A leucine on a helix of Streptomyces acyl carrier protein offers an oily patch among serines and charged side chains. This protein is the target, and the binder is a helical miniprotein of 91 residues. All structures here are computed, and every verdict on binding is a prediction drawn from them, not a measurement.

Target sequence: MELAVDSEELRTIVAESLELEPEEVGDGDHFAEDLGMDSLMVLEISSRLEQRYSISVKDESIGSVENLTELRGLVESLLAGESAA

Starting binder: RRRRRRRRFLRRLRILRRVFRLRQDRYGDDPDFQRLFDIFRDAREDFDDADIDEVIDEFRDAERDLGDENRERYERLIAVLIDIFEDYLRR

In silico complex, binder last:
């Protein structure tokens, strides 16, 4: 719970980067195939996540995440790693 | 056709500007990051008068001059920058 990322906040970040409404970003929707994410949008999302959560996110890590549920897991993992270091 | 390509290109530049803005807090003191930003900013401000293949050459020169750490750090950003300008130039 204390390392949990607010899913709706994350949905908003993704939606804004894809120029979609949050309601259009389903938890299991495939970023690339269903929502049209490309390499430029990967750069924007990684940038927003780094700023919002004060974490270091490799662009390649964002590019390999398929949906919002996986993205939440990635961000939570990075937050846990940050506190350990 | 040319108007559609121009609009798509300008949209991509707007998004890239936002990426640069978001990354300034973390990377703004890095001269390599600032060099990439300066190239992008100048091309964007004078886009209609810019020699696009010269802009691409400037990004390639900046990439060539990177050390190992910064090459990994800016790899995707530079690849996207070059791809977007090449796509506009060659289409």

That leucine is the target's Leu40. The binder approaches it and nearby Leu43 with its first and fourth helices. Each step makes changes to the binder and is compared with the baseline, the best design so far.

Is R26E/I84F harmful or helpful? Prediction: harmful, apparently. Binder Arg26 gives a hydrogen bond to the backbone of target Ile55, whereas Glu26 puts a negative charge near the target's Glu50. Phe84 fails to keep the hold that Ile84 has on target Leu40. Either loss could matter.

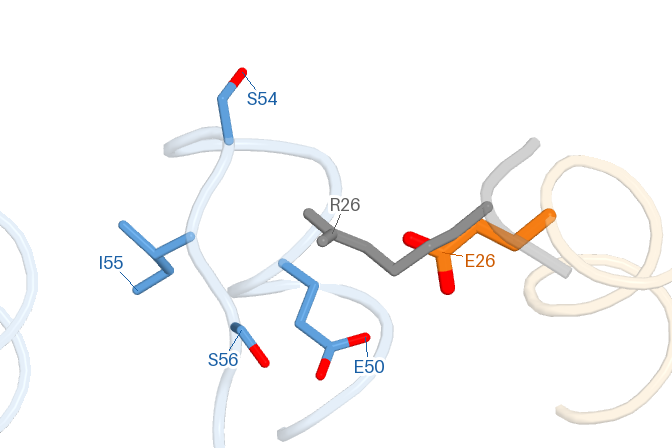
R26E beside target Glu50 and Ile55, with the old side chain gray, the new one orange and target residues blue. Each close-up shows one of several predicted models, with close polar atoms joined by dashes; the description keeps to bonds found in a majority of the models.

Is binding better after R26H/R76Q, or not? Prediction: not better; about the same. His26 gives up the backbone bond and rests against target Glu50. Arg76 bonds to target Ser39 and lies against Val42, Leu43 and Asp59; Gln76 keeps only Asp59. Binder Asp25 gains a hydrogen bond to target Gln51, which may compensate. Neither arginine seems indispensable.

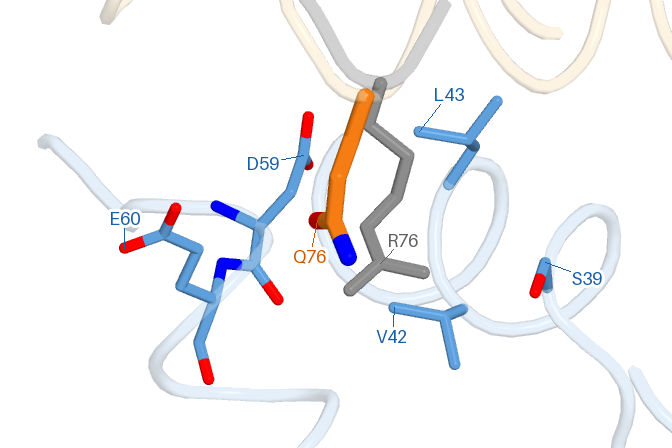
R76Q with target Ser39, Val42, Leu43 and Asp59.

Would you keep the L22E/R26N variant or drop it? Prediction: drop it; binding suffers badly. In the baseline, Leu22 rests on target Ser47 and Arg26 reaches the Ile55 backbone. The variant cannot be placed reliably on the target, so there are no new contacts to interpret.

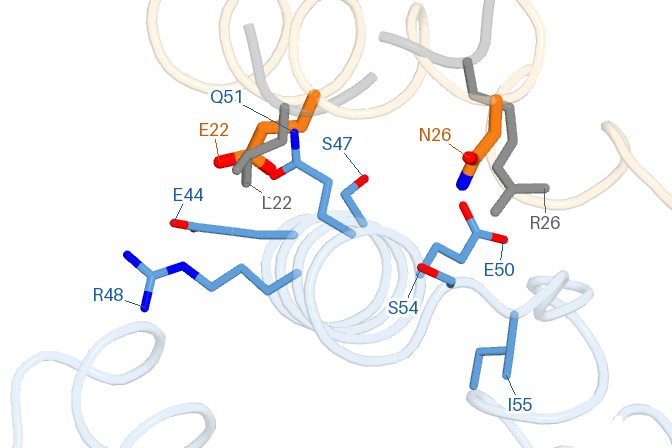
L22E/R26N with target Ser47, Glu50 and Ile55.

Is R1S/G67A harmful or helpful? Prediction: helpful, apparently, and this becomes the baseline. Both positions lie in binder loops, without lasting target contact before or after. The only new interaction brings binder Glu72 near the like-charged target Glu60, so the contacts do not explain the gain.

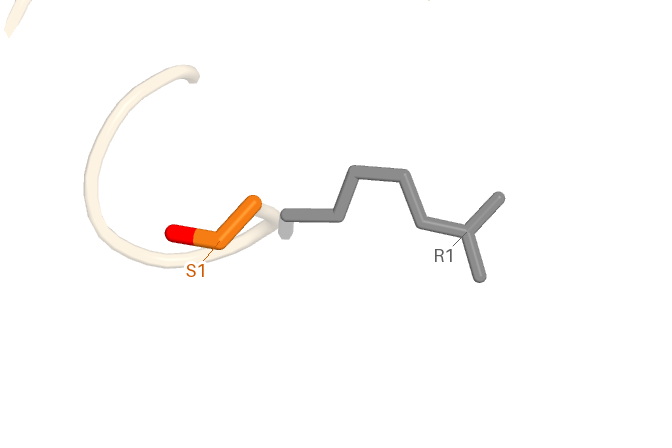
R1S, with no target residue near enough to draw.

Is binding better after E72K/V80I, or not? Prediction: no, it is much worse. In the fourth helix, Glu72 forms a salt bridge with target Lys58, while Lys72 finds no stable partner. Val80 fits against target Ser39, Leu40 and Leu43, but the larger Ile80 misses Leu40. Hydrogen bonds from binder Arg23, Tyr27 and Arg76 also disappear, suggesting a wider disturbance.

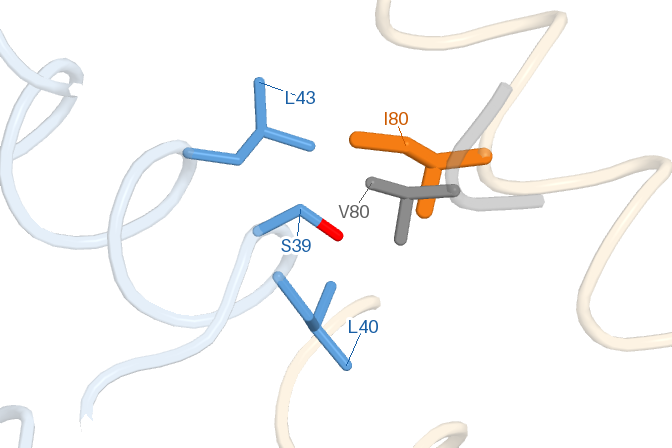
V80I with target Ser39, Leu40 and Leu43.

Would you keep R23N/V80E or drop it? Prediction: drop it; binding suffers. Arg23 bonds to the target's Leu43 backbone, Ser46 and Ser47, and pairs with Asp59. The shorter Asn23 reaches only Ser47. Glu80 bonds to target Ser39 but brings charge against the two leucines, which is probably costly. A new salt bridge from binder Arg26 to target Glu50 comes with the loss of the one from Glu72 to target Lys58.

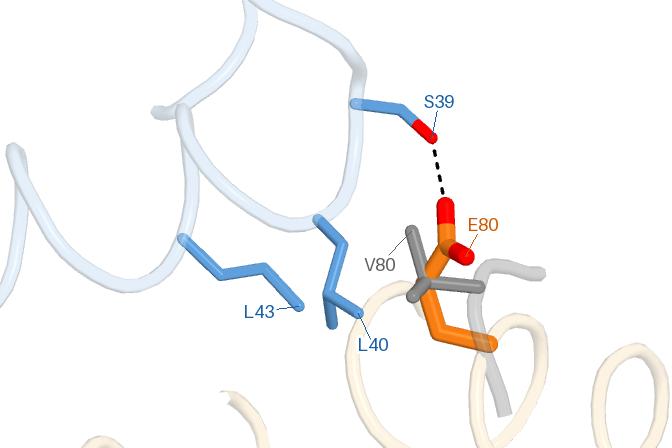
V80E with target Ser39, Leu40 and Leu43.

Is R12I/R76K harmful or helpful? Prediction: very harmful, apparently. Ile12 touches target Leu40, as Arg12 does. Lys76 keeps the positive charge and the contacts with target Leu43 and Asp59, but loses Ser39 and Val42. Since Gln76 loses even more in a tolerated variant, suspicion falls partly on position 12.

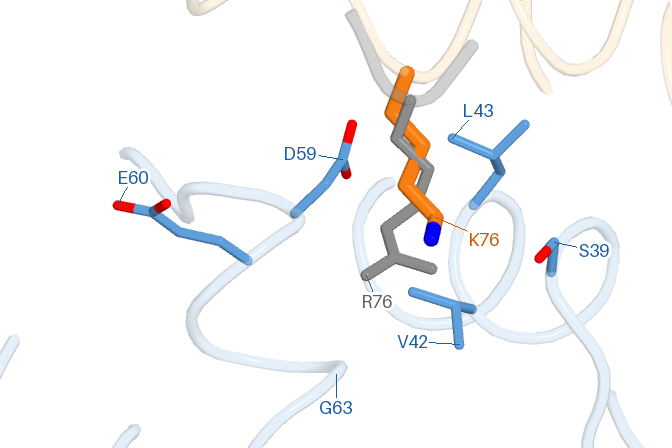
R76K with target Ser39, Val42, Leu43 and Asp59.

Is binding better after D42R/R76M, or not? Prediction: better, yes, and both changes join the baseline. Binder position 42, in the second helix, has no persistent target contact in either form. Met76 gives up the bond to target Ser39 but lies along Val42, Leu43, Asp59 and Glu60. A flexible, nonpolar side chain plausibly suits this partly oily surface, though D42R may contribute indirectly.

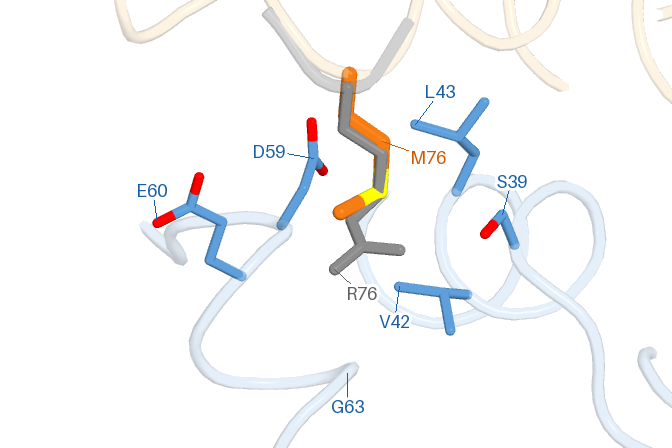
R76M with target Val42, Leu43, Asp59 and Glu60.

Would you keep R11N/Y27H or drop it? Prediction: either way; binding hardly shifts, and the baseline stands. Asn11 loses the salt bridge from Arg11 to target Glu19. His27 only grazes target Glu50, as Tyr27 does here, and Arg26 releases the target's Ile55 backbone. These links at the edges of the interface appear dispensable.

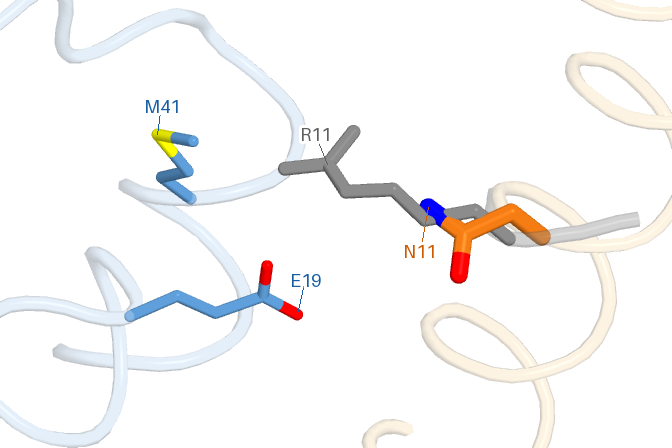
R11N with target Glu19 and Met41.

Is R12E/L22E harmful or helpful? Prediction: strongly harmful, it seems. Glu12 still touches target Leu40, and Glu22 lies against target Ser47 and Arg48, as Leu22 does. Binder Arg23, however, loses its bond to target Ser46. Adding acids opposite an already acidic protein may be unfavorable even when their neighbors stay the same.

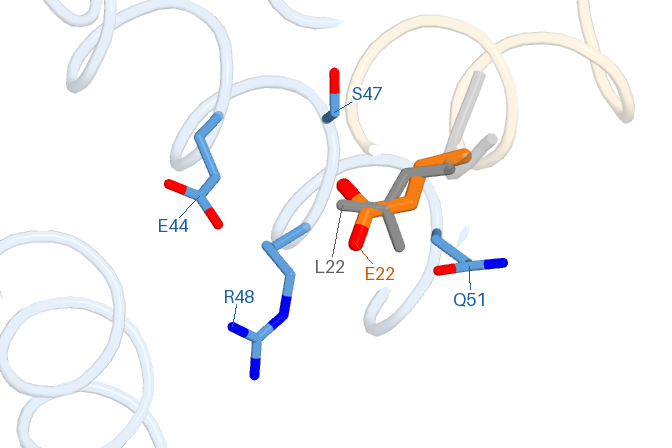
L22E with target Glu44, Ser47, Arg48 and Gln51.

Is binding better after L16Y/L22E, or not? Prediction: no, it is far worse. The bulkier Tyr16 keeps the contact of Leu16 with target Leu40 and adds Leu43. Glu22 gains a salt bridge to target Arg48 and a backbone hydrogen bond with Gln51, but sits near the like-charged Glu44. Binder Arg23 again loses target Ser46. Extra contacts need not mean a better fit.

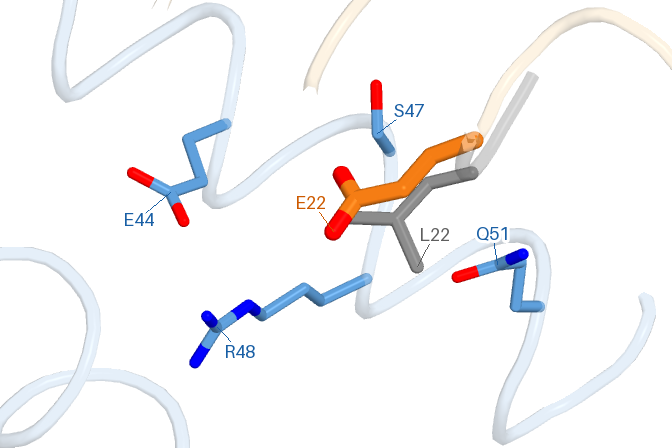
L22E among target Glu44, Ser47, Arg48 and Gln51.

Would you keep L16Q/V80L or drop it? Prediction: drop it; binding falls sharply. Gln16 stays on target Leu40, now with a polar amide in place of a hydrocarbon. Leu80 has the same neighbors as Val80 but needs more room. Binder Ile15 leaves target Glu44, and Arg23 loses the target's Leu43 backbone. Polarity, crowding or both could be responsible.

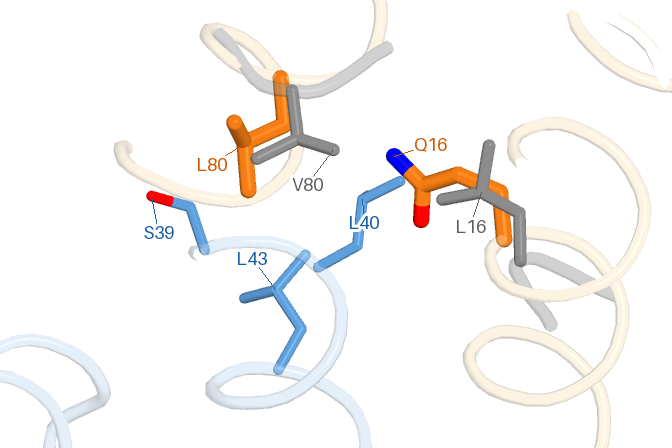
L16Q/V80L with target Ser39, Leu40 and Leu43.

Is R11Q/R73Y harmful or helpful? Prediction: very harmful, apparently. Gln11 touches target Glu19 without the salt bridge, and Tyr73 brushes target Leu43 where Arg73 brushes Asp59. Binder Arg18 and Arg23 gain bridges to target Glu19 and Glu50, respectively, but Arg23 loses its bonds to Leu43 and Ser46. Losing the Arg11 bridge is tolerated with R11N, so R73Y or this rearrangement is the likelier cause.

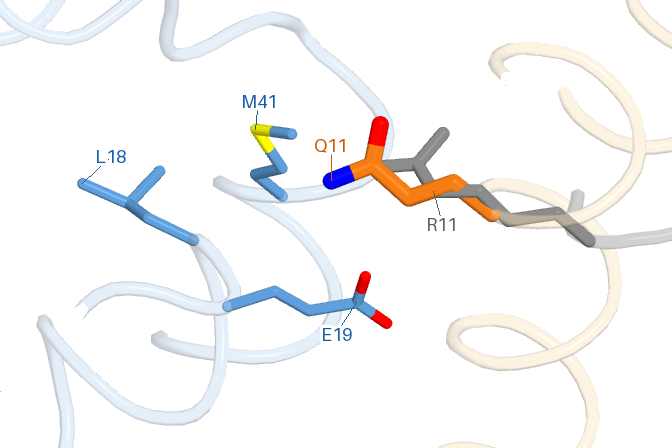
R11Q with target Leu18, Glu19 and Met41.

Is binding better after I15R/V19I, or not? Prediction: better, yes, and this is the new baseline. Ile15 simply rests on target Leu40 and Glu44. Arg15 lies along Leu40 and Met41, bridges to Glu19 and Glu44, and bonds to the Ser17 backbone, while binder Arg11 lets go of Glu19. Arginine's hydrocarbon stem and charged tip seem suited to an oily patch edged with acids. Ile19 adds target Leu40 to the Leu43 and Glu44 contacts of Val19, so either change may help.

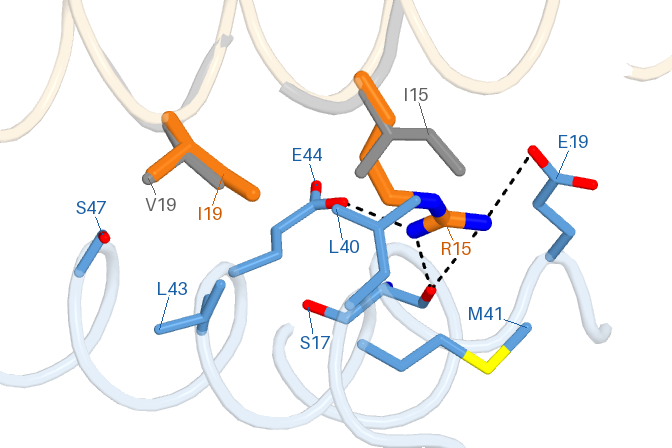
I15R/V19I with target Ser17, Glu19, Leu40, Met41, Leu43 and Glu44.

Would you keep R12G/L22E or drop it? Prediction: drop it; binding suffers greatly. Gly12 has no side chain to cover target Leu40 and may loosen the first helix. Glu22 stays on target Ser47 and again engages Arg48 and Gln51. Meanwhile binder Ile84 leaves Leu40, and target Glu19 switches from Arg15 back to Arg11. Every variant carrying L22E fares much worse, though each has a second change.

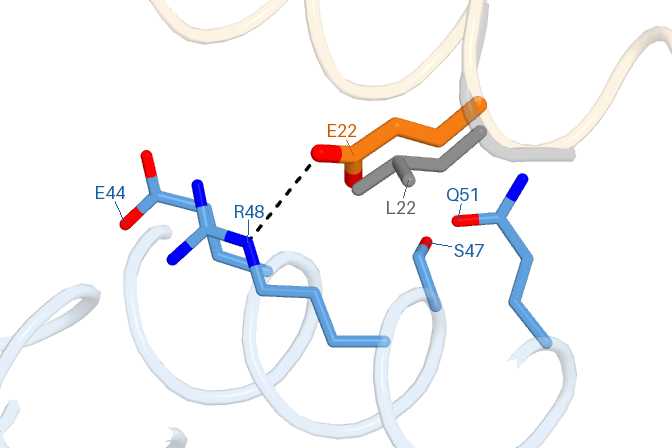
L22E facing target Ser47, Arg48 and Gln51.

Is L22V/L77A harmful or helpful? Prediction: severely harmful, it appears. Val22 keeps target Ser47 and adds Gln51, while Ala77 still touches target Leu43, as Leu77 does. Binder Met76 loses target Glu60. The contacts say little about so large a drop, but shrinking both leucines may thin the packing, and valine is less comfortable in a helix.

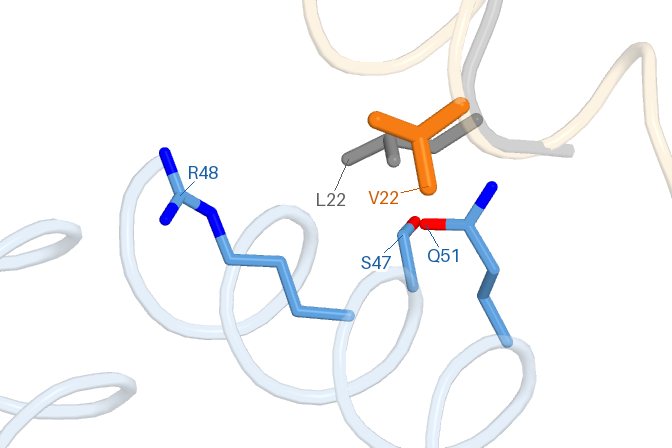
L22V with target Ser47, Arg48 and Gln51.

The best design overall carries R1S/I15R/V19I/D42R/G67A/R76M. It is predicted to bind far better than the starting binder, with a confidently modeled interface.

Final binder: SRRRRRRRFLRRLRRLRRIFRLRQDRYGDDPDFQRLFDIFRRAREDFDDADIDEVIDEFRDAERDLADENRERYEMLIAVLIDIFEDYLRR

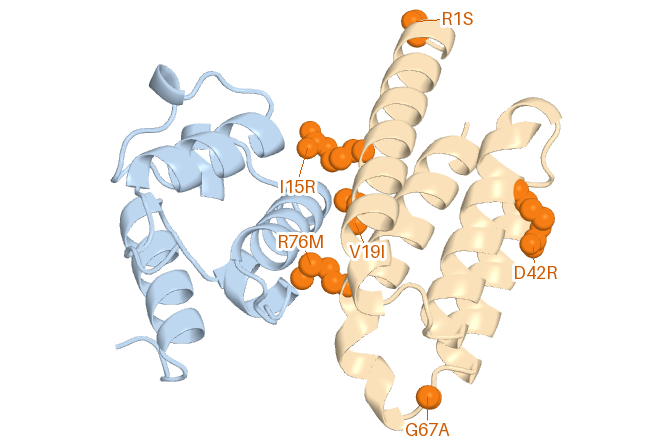
The final complex, with the target pale blue, the binder pale orange and side chains that differ from the start as orange spheres.

The predictions favor a close, mostly nonpolar cover over target Leu40 and Leu43. Binder Leu16, Ile19, Met76, Leu77, Val80 and Ile84 supply it, helped by Arg12. Size appears to matter, since variants with larger or charged residues at binder position 80 all fare worse. Beside this core, leucine is the favored residue at position 22, against target Ser47.

Around the rim, the models favor long side chains that reach polar partners. Binder Arg15 spans target Glu19 and Glu44, Arg23 ties together the target's Leu43 backbone, Ser46, Ser47 and Asp59, and Glu72 meets target Lys58. Binder positions 11 and 27 look more forgiving.

Because the changes come in pairs, the cautions for single positions are inferences. The predictions argue against glutamate at binder positions 12, 22, 26 or 80, against replacing Arg12 or shortening Arg23, against polar or bulky residues at 16, and against gaining a salt bridge at the expense of the central packing.